Mutational analysis of a nanobody modelled against a bacterial thioesterase domain

The target was a bacterial thioesterase domain-containing protein, and the binder was a nanobody (VHH), numbered sequentially along its chain rather than by an antibody scheme. All structures and effects on binding described here were computed, not measured.

Target sequence: MDNVAGRGITKDTLMEALGIQVVELNEQRVVATMPVMEATRQPFGMLHGGASVALAETVASVGTFNLIDQANQRAVGLEINANHIRGKRDGIVTAVGIPLHKGRTTMVWDIKIMDENEKLICVSRCTMAIVNINRER

Starting design: EVQLQESGGGLVQAGGSLRLSCAASGSIPRIFLMGWYRQAPGKQREVVAVINSNGNAYYVDSVKGRFTISRDNAKNTVYLQMNSLKPEDTAVYYCNVKIITPGLKSEWGKGTLVTVSS

Folding the sequences together gives this model.
Amino acid sequence: MDNVAGRGITKDTLMEALGIQVVELNEQRVVATMPVMEATRQPFGMLHGGASVALAETVASVGTFNLIDQANQRAVGLEINANHIRGKRDGIVTAVGIPLHKGRTTMVWDIKIMDENEKLICVSRCTMAIVNINRER
Amino acid sequence: EVQLQESGGGLVQAGGSLRLSCAASGSIPRIFLMGWYRQAPGKQREVVAVINSNGNAYYVDSVKGRFTISRDNAKNTVYLQMNSLKPEDTAVYYCNVKIITPGLKSEWGKGTLVTVSS
Repeated sequence: MDNVAGRGITKDTLMEALGIQVVELNEQRVVATMPVMEATRQPFGMLHGGASVALAETVASVGTFNLIDQANQRAVGLEINANHIRGKRDGIVTAVGIPLHKGRTTMVWDIKIMDENEKLICVSRCTMAIVNINRER
Repeated sequence: EVQLQESGGGLVQAGGSLRLSCAASGSIPRIFLMGWYRQAPGKQREVVAVINSNGNAYYVDSVKGRFTISRDNAKNTVYLQMNSLKPEDTAVYYCNVKIITPGLKSEWGKGTLVTVSS
């Protein structure tokens, strides 16, 4: 498993709570999975739209962090939107994120979330801000 | 093209055990998710268990504690050890794999019948 912080430490995080797993991480895309389970379902038993958004933001955040100067910069979510296309009661969803814009201070990601049969569950756009951690003032 | 070969199904008495296996062959760059699904007559196909390439597994609640999924990445093979079988587990069991390609292809096996008699 590729490591976003150098060790893949996700204990006691939202990623662990939702079962999010990054399965591919490179300059062209990020692929991650999330189970449909009690922690990711809404009260009527369908995949929670917010869980899908958390997955999409995770993909954009991990992808951006992979592409920046990790010693001196951080990736911070700026905006996310999503359209929920199809419900799902059980199983696994897979998110694919591709960078649409790789700027000096922002990155924009396109994320599609699909079921096991490649049917669209959610489409999302996420903007990440790139900030310097050694910056003053 | 990926081909999936399931084996290990059959007839077993309640309380018994079966081990299913599914080998993926063909031109496969990398399989990142392997799983077992089942479909009883008149019902929709449902997830039983899935496992990623790092060995992290997810189970439907009805099989937790009784079924164990595992995989051998070198052989592109996934296993389902089914213990304490109940008549409710009777179904056709399907193997599914997801493959790292530009399109993230998903492939299904033809299924193997598991019948649990009371």

The starting design lay across several target strands and their adjoining loops. From CDR1, Phe32 rested on the target's Val23, Thr33 and Thr94. From CDR2, Val50 met the target's Ile92, while Tyr58 lay against Pro35 and Met37 and hydrogen-bonded to the backbone of Val36. CDR3 set Ile100 against the target's Glu24 and Leu104 against Arg29, Val31 and Val96, with the backbone of Thr101 and Pro102 bonding to Arg29. The binder's Tyr37, Ser106 and Trp108 formed hydrogen bonds to the target loop bearing Glu116 and Asn117.

(1) The mutations p.Tyr58Thr and p.Gly103Leu were predicted to be severely damaging. The variant could not be placed reliably on the target. Threonine is probably too short to replace the tyrosine ring against the target's Pro35 and Met37, but leucine also added bulk where Gly103 had grazed the target's Glu118, so the cause remained open.

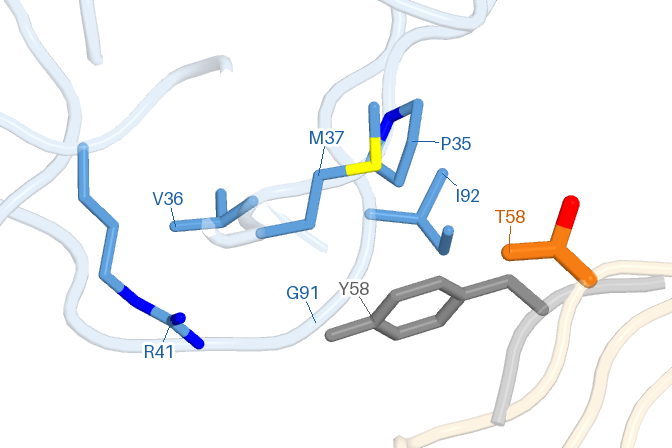
The p.Tyr58Thr site near target Pro35, Val36 and Met37, with the old side chain in gray, the new one in orange and target residues in blue. In every panel, a dashed line is a polar contact in that particular model; the discussion ignores those that don't recur across predictions.

(2) With p.Phe32Lys, p.Tyr58Trp and p.Leu104Phe, computed binding went down sharply, and no dependable pose emerged. Lysine brought a charge to the uncharged target patch formed by Val23, Thr33 and Thr94, while the other mutations enlarged side chains already in contact with the target. Any of them could have been responsible.

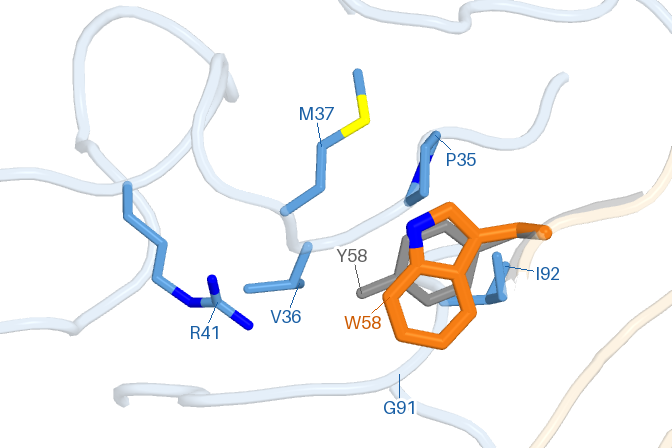
The p.Tyr58Trp site near target Pro35, Val36 and Met37, with the variant laid onto the earlier design's pose.

(3) A variant combining p.Phe32Leu and p.Tyr58Arg ranked far lower than the starting design, and its position on the target was uncertain. Leucine kept position 32 hydrophobic, but both mutations removed an aromatic ring. Flat rings may have suited the target surfaces around Val23 and Pro35 better than these replacements.

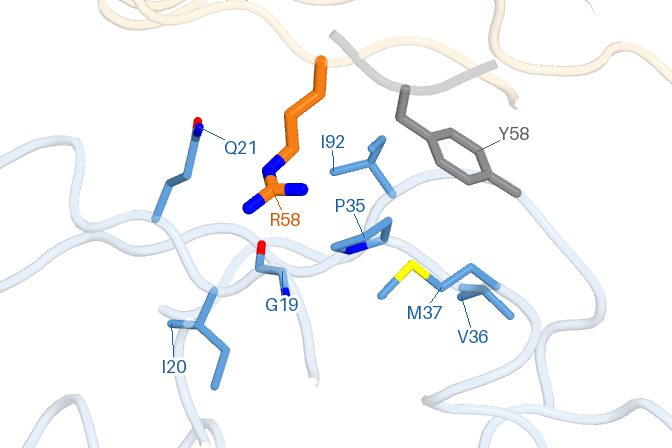
The p.Tyr58Arg site near target Pro35, Val36 and Met37.

(4) Together, p.Asn52Ser, p.Tyr58Ile and p.Thr101Gln were predicted to be harmful, again without a trustworthy pose. Originally, Asn52 had only brushed the target's Gln21, and Thr101 had bonded to Arg29 through its backbone. Losing the ring and hydroxyl of Tyr58 was a plausible cause, though not an isolated one.

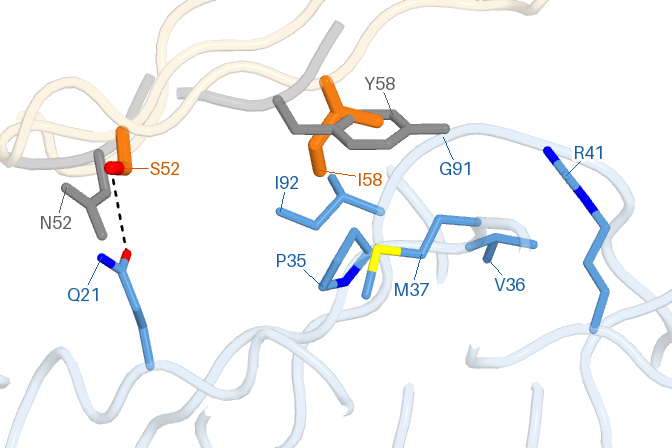
The p.Tyr58Ile and p.Asn52Ser sites, with target Gln21, Pro35 and Met37.

(5) The single mutation p.Leu104Ile was predicted to be tolerated, leaving the ranking about the same. Isoleucine kept contact with the target's Arg29 and Val31 but not Val96, suggesting that either branched aliphatic side chain could serve here. The starting design remained the best design so far.

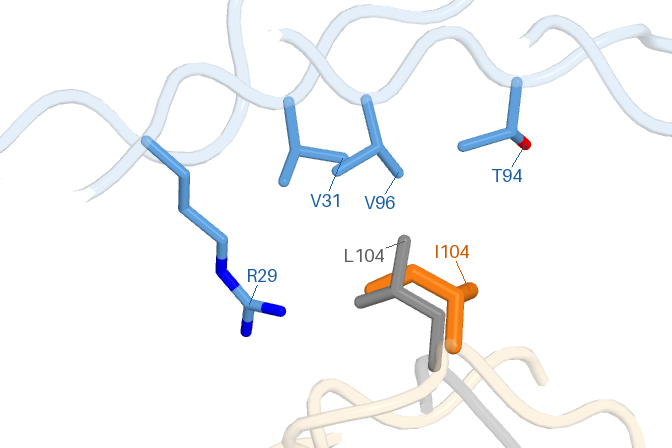
The p.Leu104Ile site near target Arg29, Val31 and Val96.

(6) The combination of p.Phe32Asp, p.Pro102Leu and p.Gly103Pro was expected to reduce affinity greatly, and it yielded no convincing complex. Aspartate would be costly to bury against the target's Val23. Moving the proline along by one position may also have reshaped the CDR3 backbone that bonded to the target's Arg29.

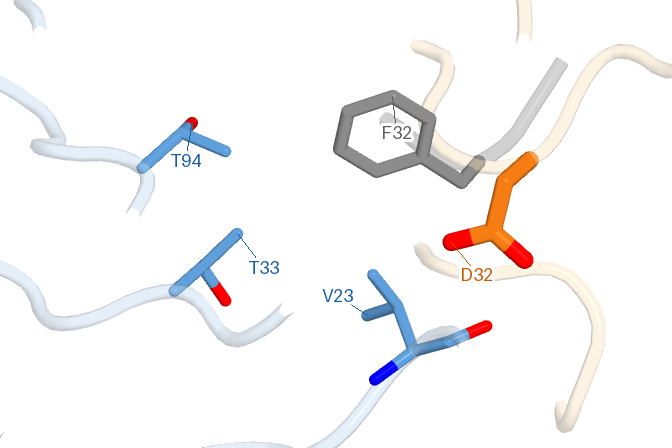
The p.Phe32Asp site near target Val23, Thr33 and Thr94.

(7) Computed binding fell steeply with p.Leu33Phe, p.Gly103Ala and p.Lys105Asp, and the binding mode was unresolved. The original residues had made only marginal contact, Leu33 with the target's Ile92 and the other two with Glu118, so their contacts explained little. Crowding by phenylalanine and repulsion between aspartate and Glu118 were both possible.

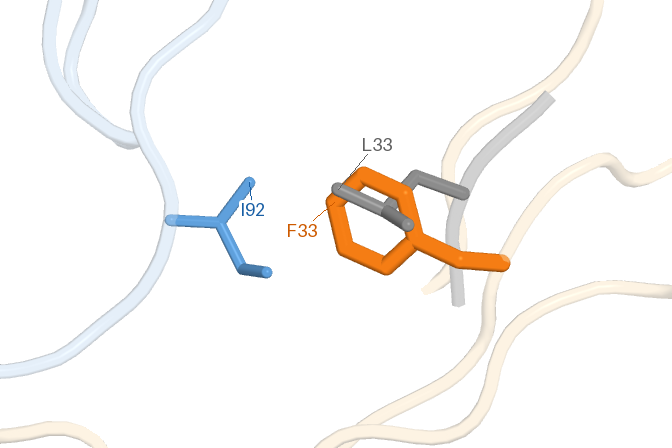
The p.Leu33Phe site beside target Ile92.

(8) The mutations p.Asn54Asp, p.Ala57Gly and p.Leu104Ile were predicted to be advantageous. Where Asn54 had skimmed the target's Gln21, Asp54 hydrogen-bonded to it, and the binder's Asn52 and Ser53 also engaged that glutamine. Position 57 made no steady contact before or after, and Ile104 retained only the target's Val31. Since p.Leu104Ile alone had been neutral, the gain probably arose in CDR2, where a carboxylate is a good acceptor for the glutamine amide. All three mutations were carried forward in the new best design so far.

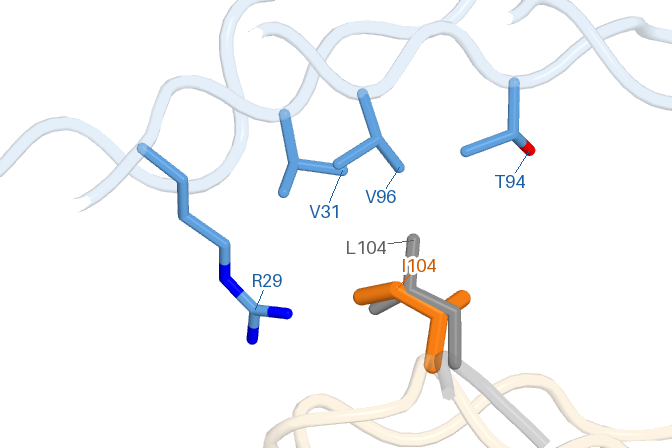
The p.Leu104Ile site near target Arg29, Val31 and Val96.

(9) Adding p.Leu33Ser and p.Pro102Asn gave a variant that ranked lower. The binder's Leu33 had by now settled against the target's Ile92, and serine lost this contact, whereas Asn102 preserved the backbone bond to Arg29. The missing hydrophobic contact was the more visible explanation, although removing proline may also have loosened CDR3.

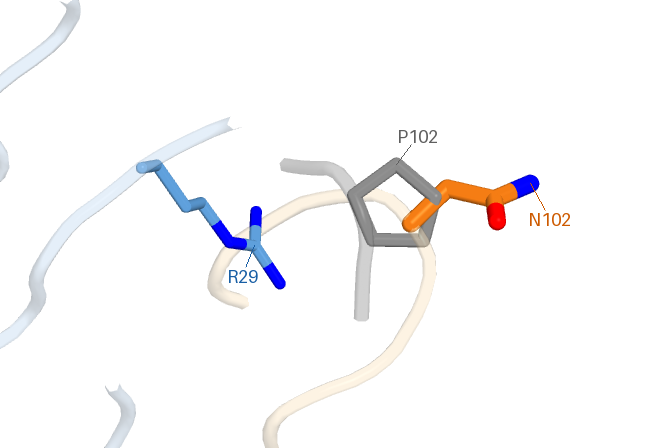
The p.Pro102Asn site beside target Arg29.

(10) On its own, p.Asn52Leu was expected to reduce affinity. Leucine still touched the target's Gln21 but could not hydrogen-bond to it as asparagine had. The bond from the binder's Ser53 to Gln21 also disappeared, as did that from Tyr37 to the target's Glu116. A polar side chain therefore seemed better suited to this part of CDR2.

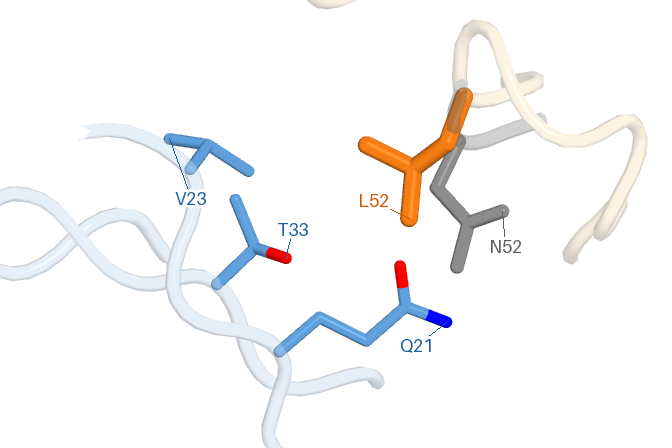
The p.Asn52Leu site near target Gln21, Val23 and Thr33.

(11) The mutation p.Ile100Tyr was predicted to be highly damaging, leaving no credible pose. Isoleucine had lain against the target's Glu24, and the longer, rigid aromatic side chain may not have fitted the space there.

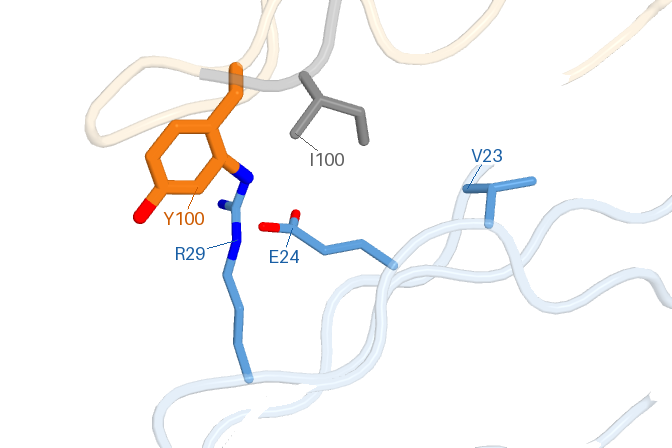
The p.Ile100Tyr site near target Val23, Glu24 and Arg29.

(12) Computed binding went down with p.Tyr58Phe. The ring stayed on the target's Pro35 but lost Met37. Tyr58 showed no steady hydrogen bond in the best design so far, so its hydroxyl may instead have added reach or helped position the ring.

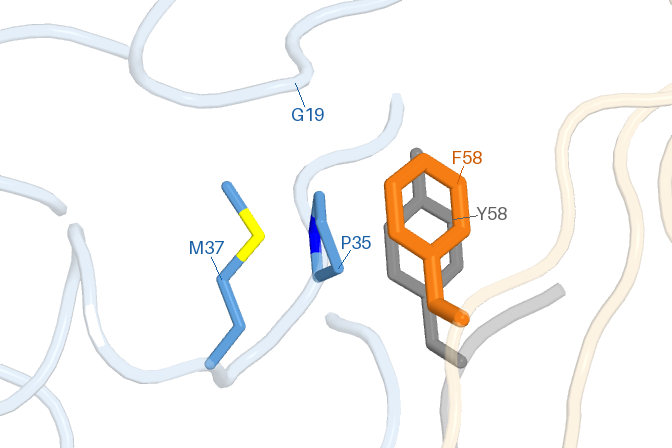
The p.Tyr58Phe site near target Pro35 and Met37.

(13) A variant carrying only p.Phe32Gln ranked far lower and could not be modelled in a reliable orientation. A flexible polar amide was presumably a poor substitute for the ring covering the target's Val23, Thr33 and Thr94. This isolated the importance of Phe32, consistent with the earlier variants carrying lysine, leucine or aspartate there.

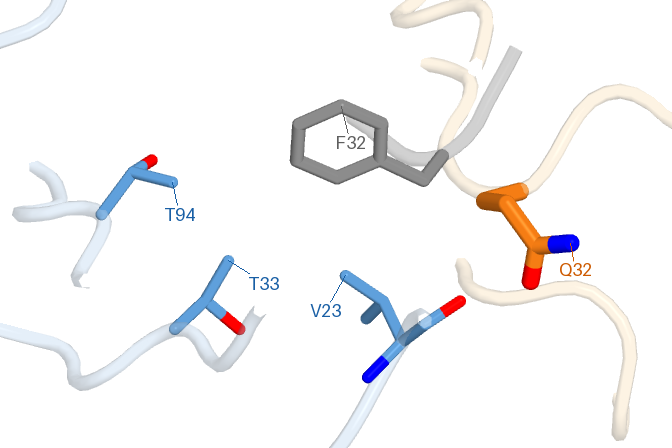
The p.Phe32Gln site near target Val23, Thr33 and Thr94.

(14) The pair p.Leu33Phe and p.Gly103Tyr was predicted to be very harmful, with no well-defined complex. Aromatic rings replaced a leucine lying against the target's Ile92 and a glycine at the fringe of Arg29. Both variants containing Phe33 had fared badly, which suggested limited room, but both had also altered position 103.

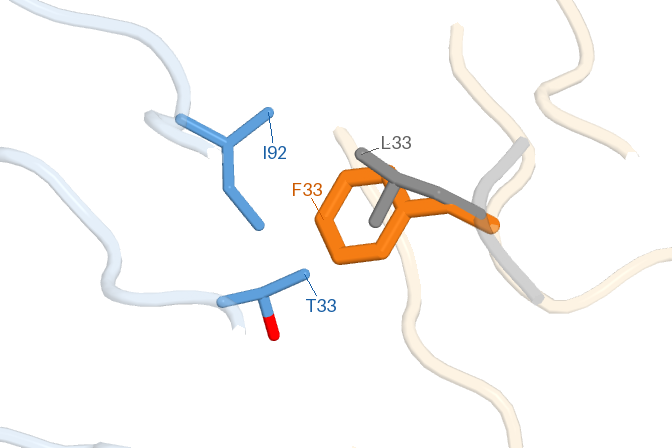
The p.Leu33Phe site near target Thr33 and Ile92.

(15) The mutation p.Ile100Leu was expected to enhance affinity. Leucine kept the contact with the target's Glu24 and also reached Val31. Elsewhere, the binder's Val50, Tyr58 and Trp108 gained contacts, while Tyr37 and Lys98 lost hydrogen bonds to the target's Glu116. Branching farther from the backbone apparently improved the fit without the bulk of tyrosine, and this variant became the best design so far.

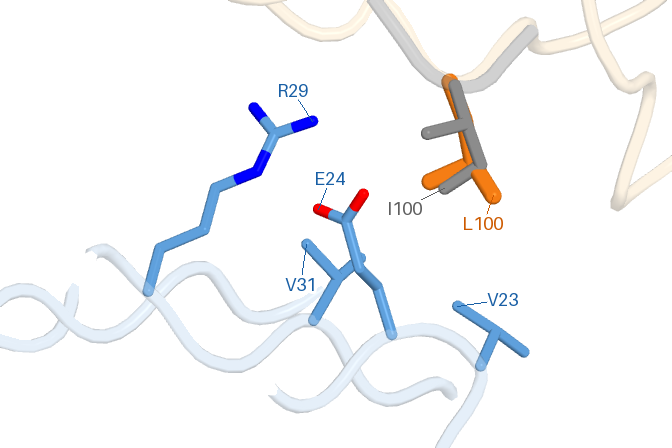
The p.Ile100Leu site near target Glu24 and Val31.

(16) With p.Leu33Asn, computed binding dropped markedly. Leucine had been seated against the target's Thr33 and Ile92, which asparagine scarcely reached. The binder's Val50 and Tyr58 also lost their contacts with the target's Gly91 and Ile92, respectively. Hydrogen bonds regained at the target's Glu116 and Asn117 did not compensate, implying that position 33 needed a nonpolar side chain.

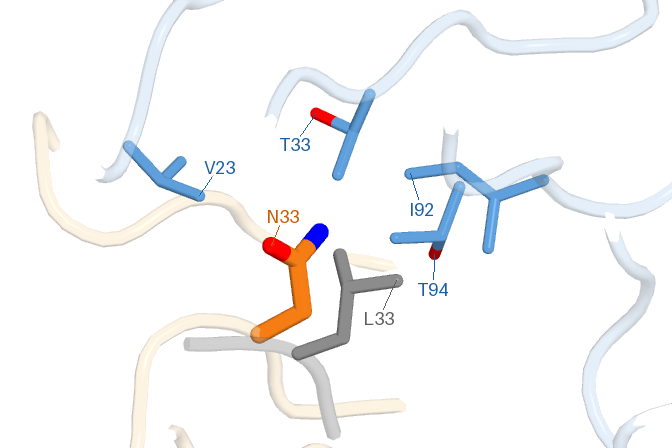
The p.Leu33Asn site near target Thr33 and Ile92.

(17) Together, p.Thr101Gly and p.Gly103Glu were predicted to be helpful. Local contacts did not explain this: Gly101 kept the backbone bond to the target's Arg29, and Glu103, like the glycine before it, only grazed that residue. Farther away, the binder's Asp54 gained a salt bridge with the target's Arg7, Lys98 bonded to the backbone of Asp115, and Ile104 reached Val96, although Asn52 lost its bond to Gln21. A more flexible loop or loose attraction to Arg29 may have contributed, but neither mutation was tested alone. Both were kept in the best design so far.

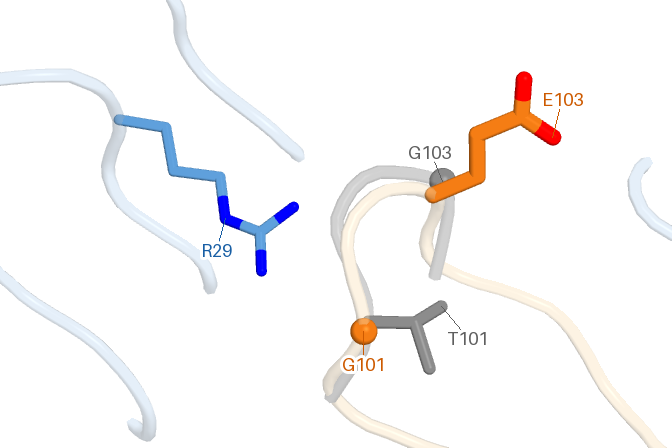
The p.Thr101Gly and p.Gly103Glu sites beside target Arg29.

(18) A variant with p.Ser53His, p.Tyr58Leu and p.Gly101Val ranked much lower. His53 lost the hydrogen bond that serine had made to the target's Gln21, and Leu58 kept Pro35 but not Ile92. Val101 preserved the backbone bond to the target's Arg29, while the salt bridge between the binder's Asp54 and Arg7 disappeared. The losses pointed mainly to CDR2, without singling out one mutation.

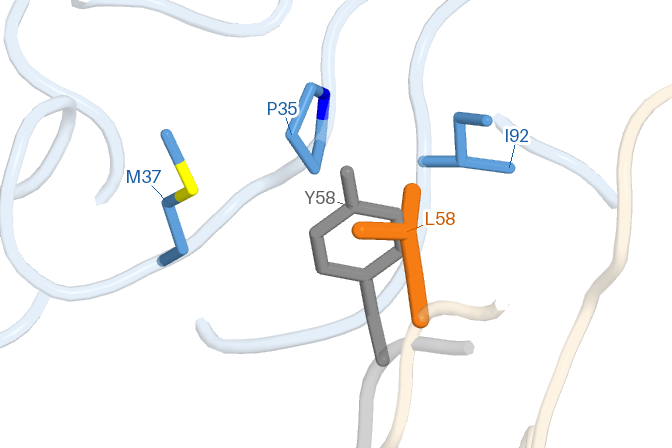
The p.Tyr58Leu site near target Pro35, Met37 and Ile92.

The best design overall was variant 17, which carried p.Asn54Asp, p.Ala57Gly, p.Ile100Leu, p.Thr101Gly, p.Gly103Glu and p.Leu104Ile. It ranked far higher than the starting design, and its interface was predicted with confidence.

Final design: EVQLQESGGGLVQAGGSLRLSCAASGSIPRIFLMGWYRQAPGKQREVVAVINSDGNGYYVDSVKGRFTISRDNAKNTVYLQMNSLKPEDTAVYYCNVKILGPEIKSEWGKGTLVTVSS

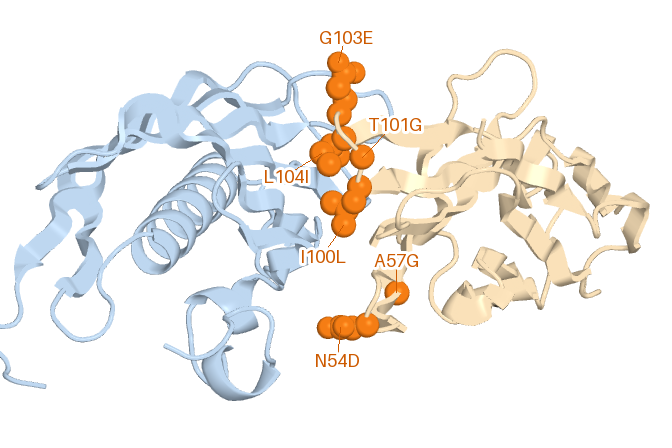
The final complex, with the target in pale blue, the binder in pale orange and side chains that differ from the start as orange spheres.

For this target, the predictions favored a hydrophobic center with polar edges. The binder's Phe32 covered the target's Val23, Val31, Thr33 and Thr94, with Leu33 against Thr33 and Ile92, and Tyr58 against Pro35 and Ile92. Near the target's Val31, binder position 100 did best with leucine, and position 104 accepted leucine or isoleucine. Small polar residues at binder positions 52 to 54 suited the target's Gln21, with Asp54 also pairing with Arg7. The target's Arg29 was held by the CDR3 backbone, with Gly101 and Glu103 favored as a pair. Its Asp115 to Glu118 loop was met by the binder's Tyr37, Lys98, Ser106 and Trp108, which were never varied. The predictions argued against polar residues at binder positions 32 and 33, leucine at 52, tyrosine at 100, and replacing Tyr58, even with phenylalanine.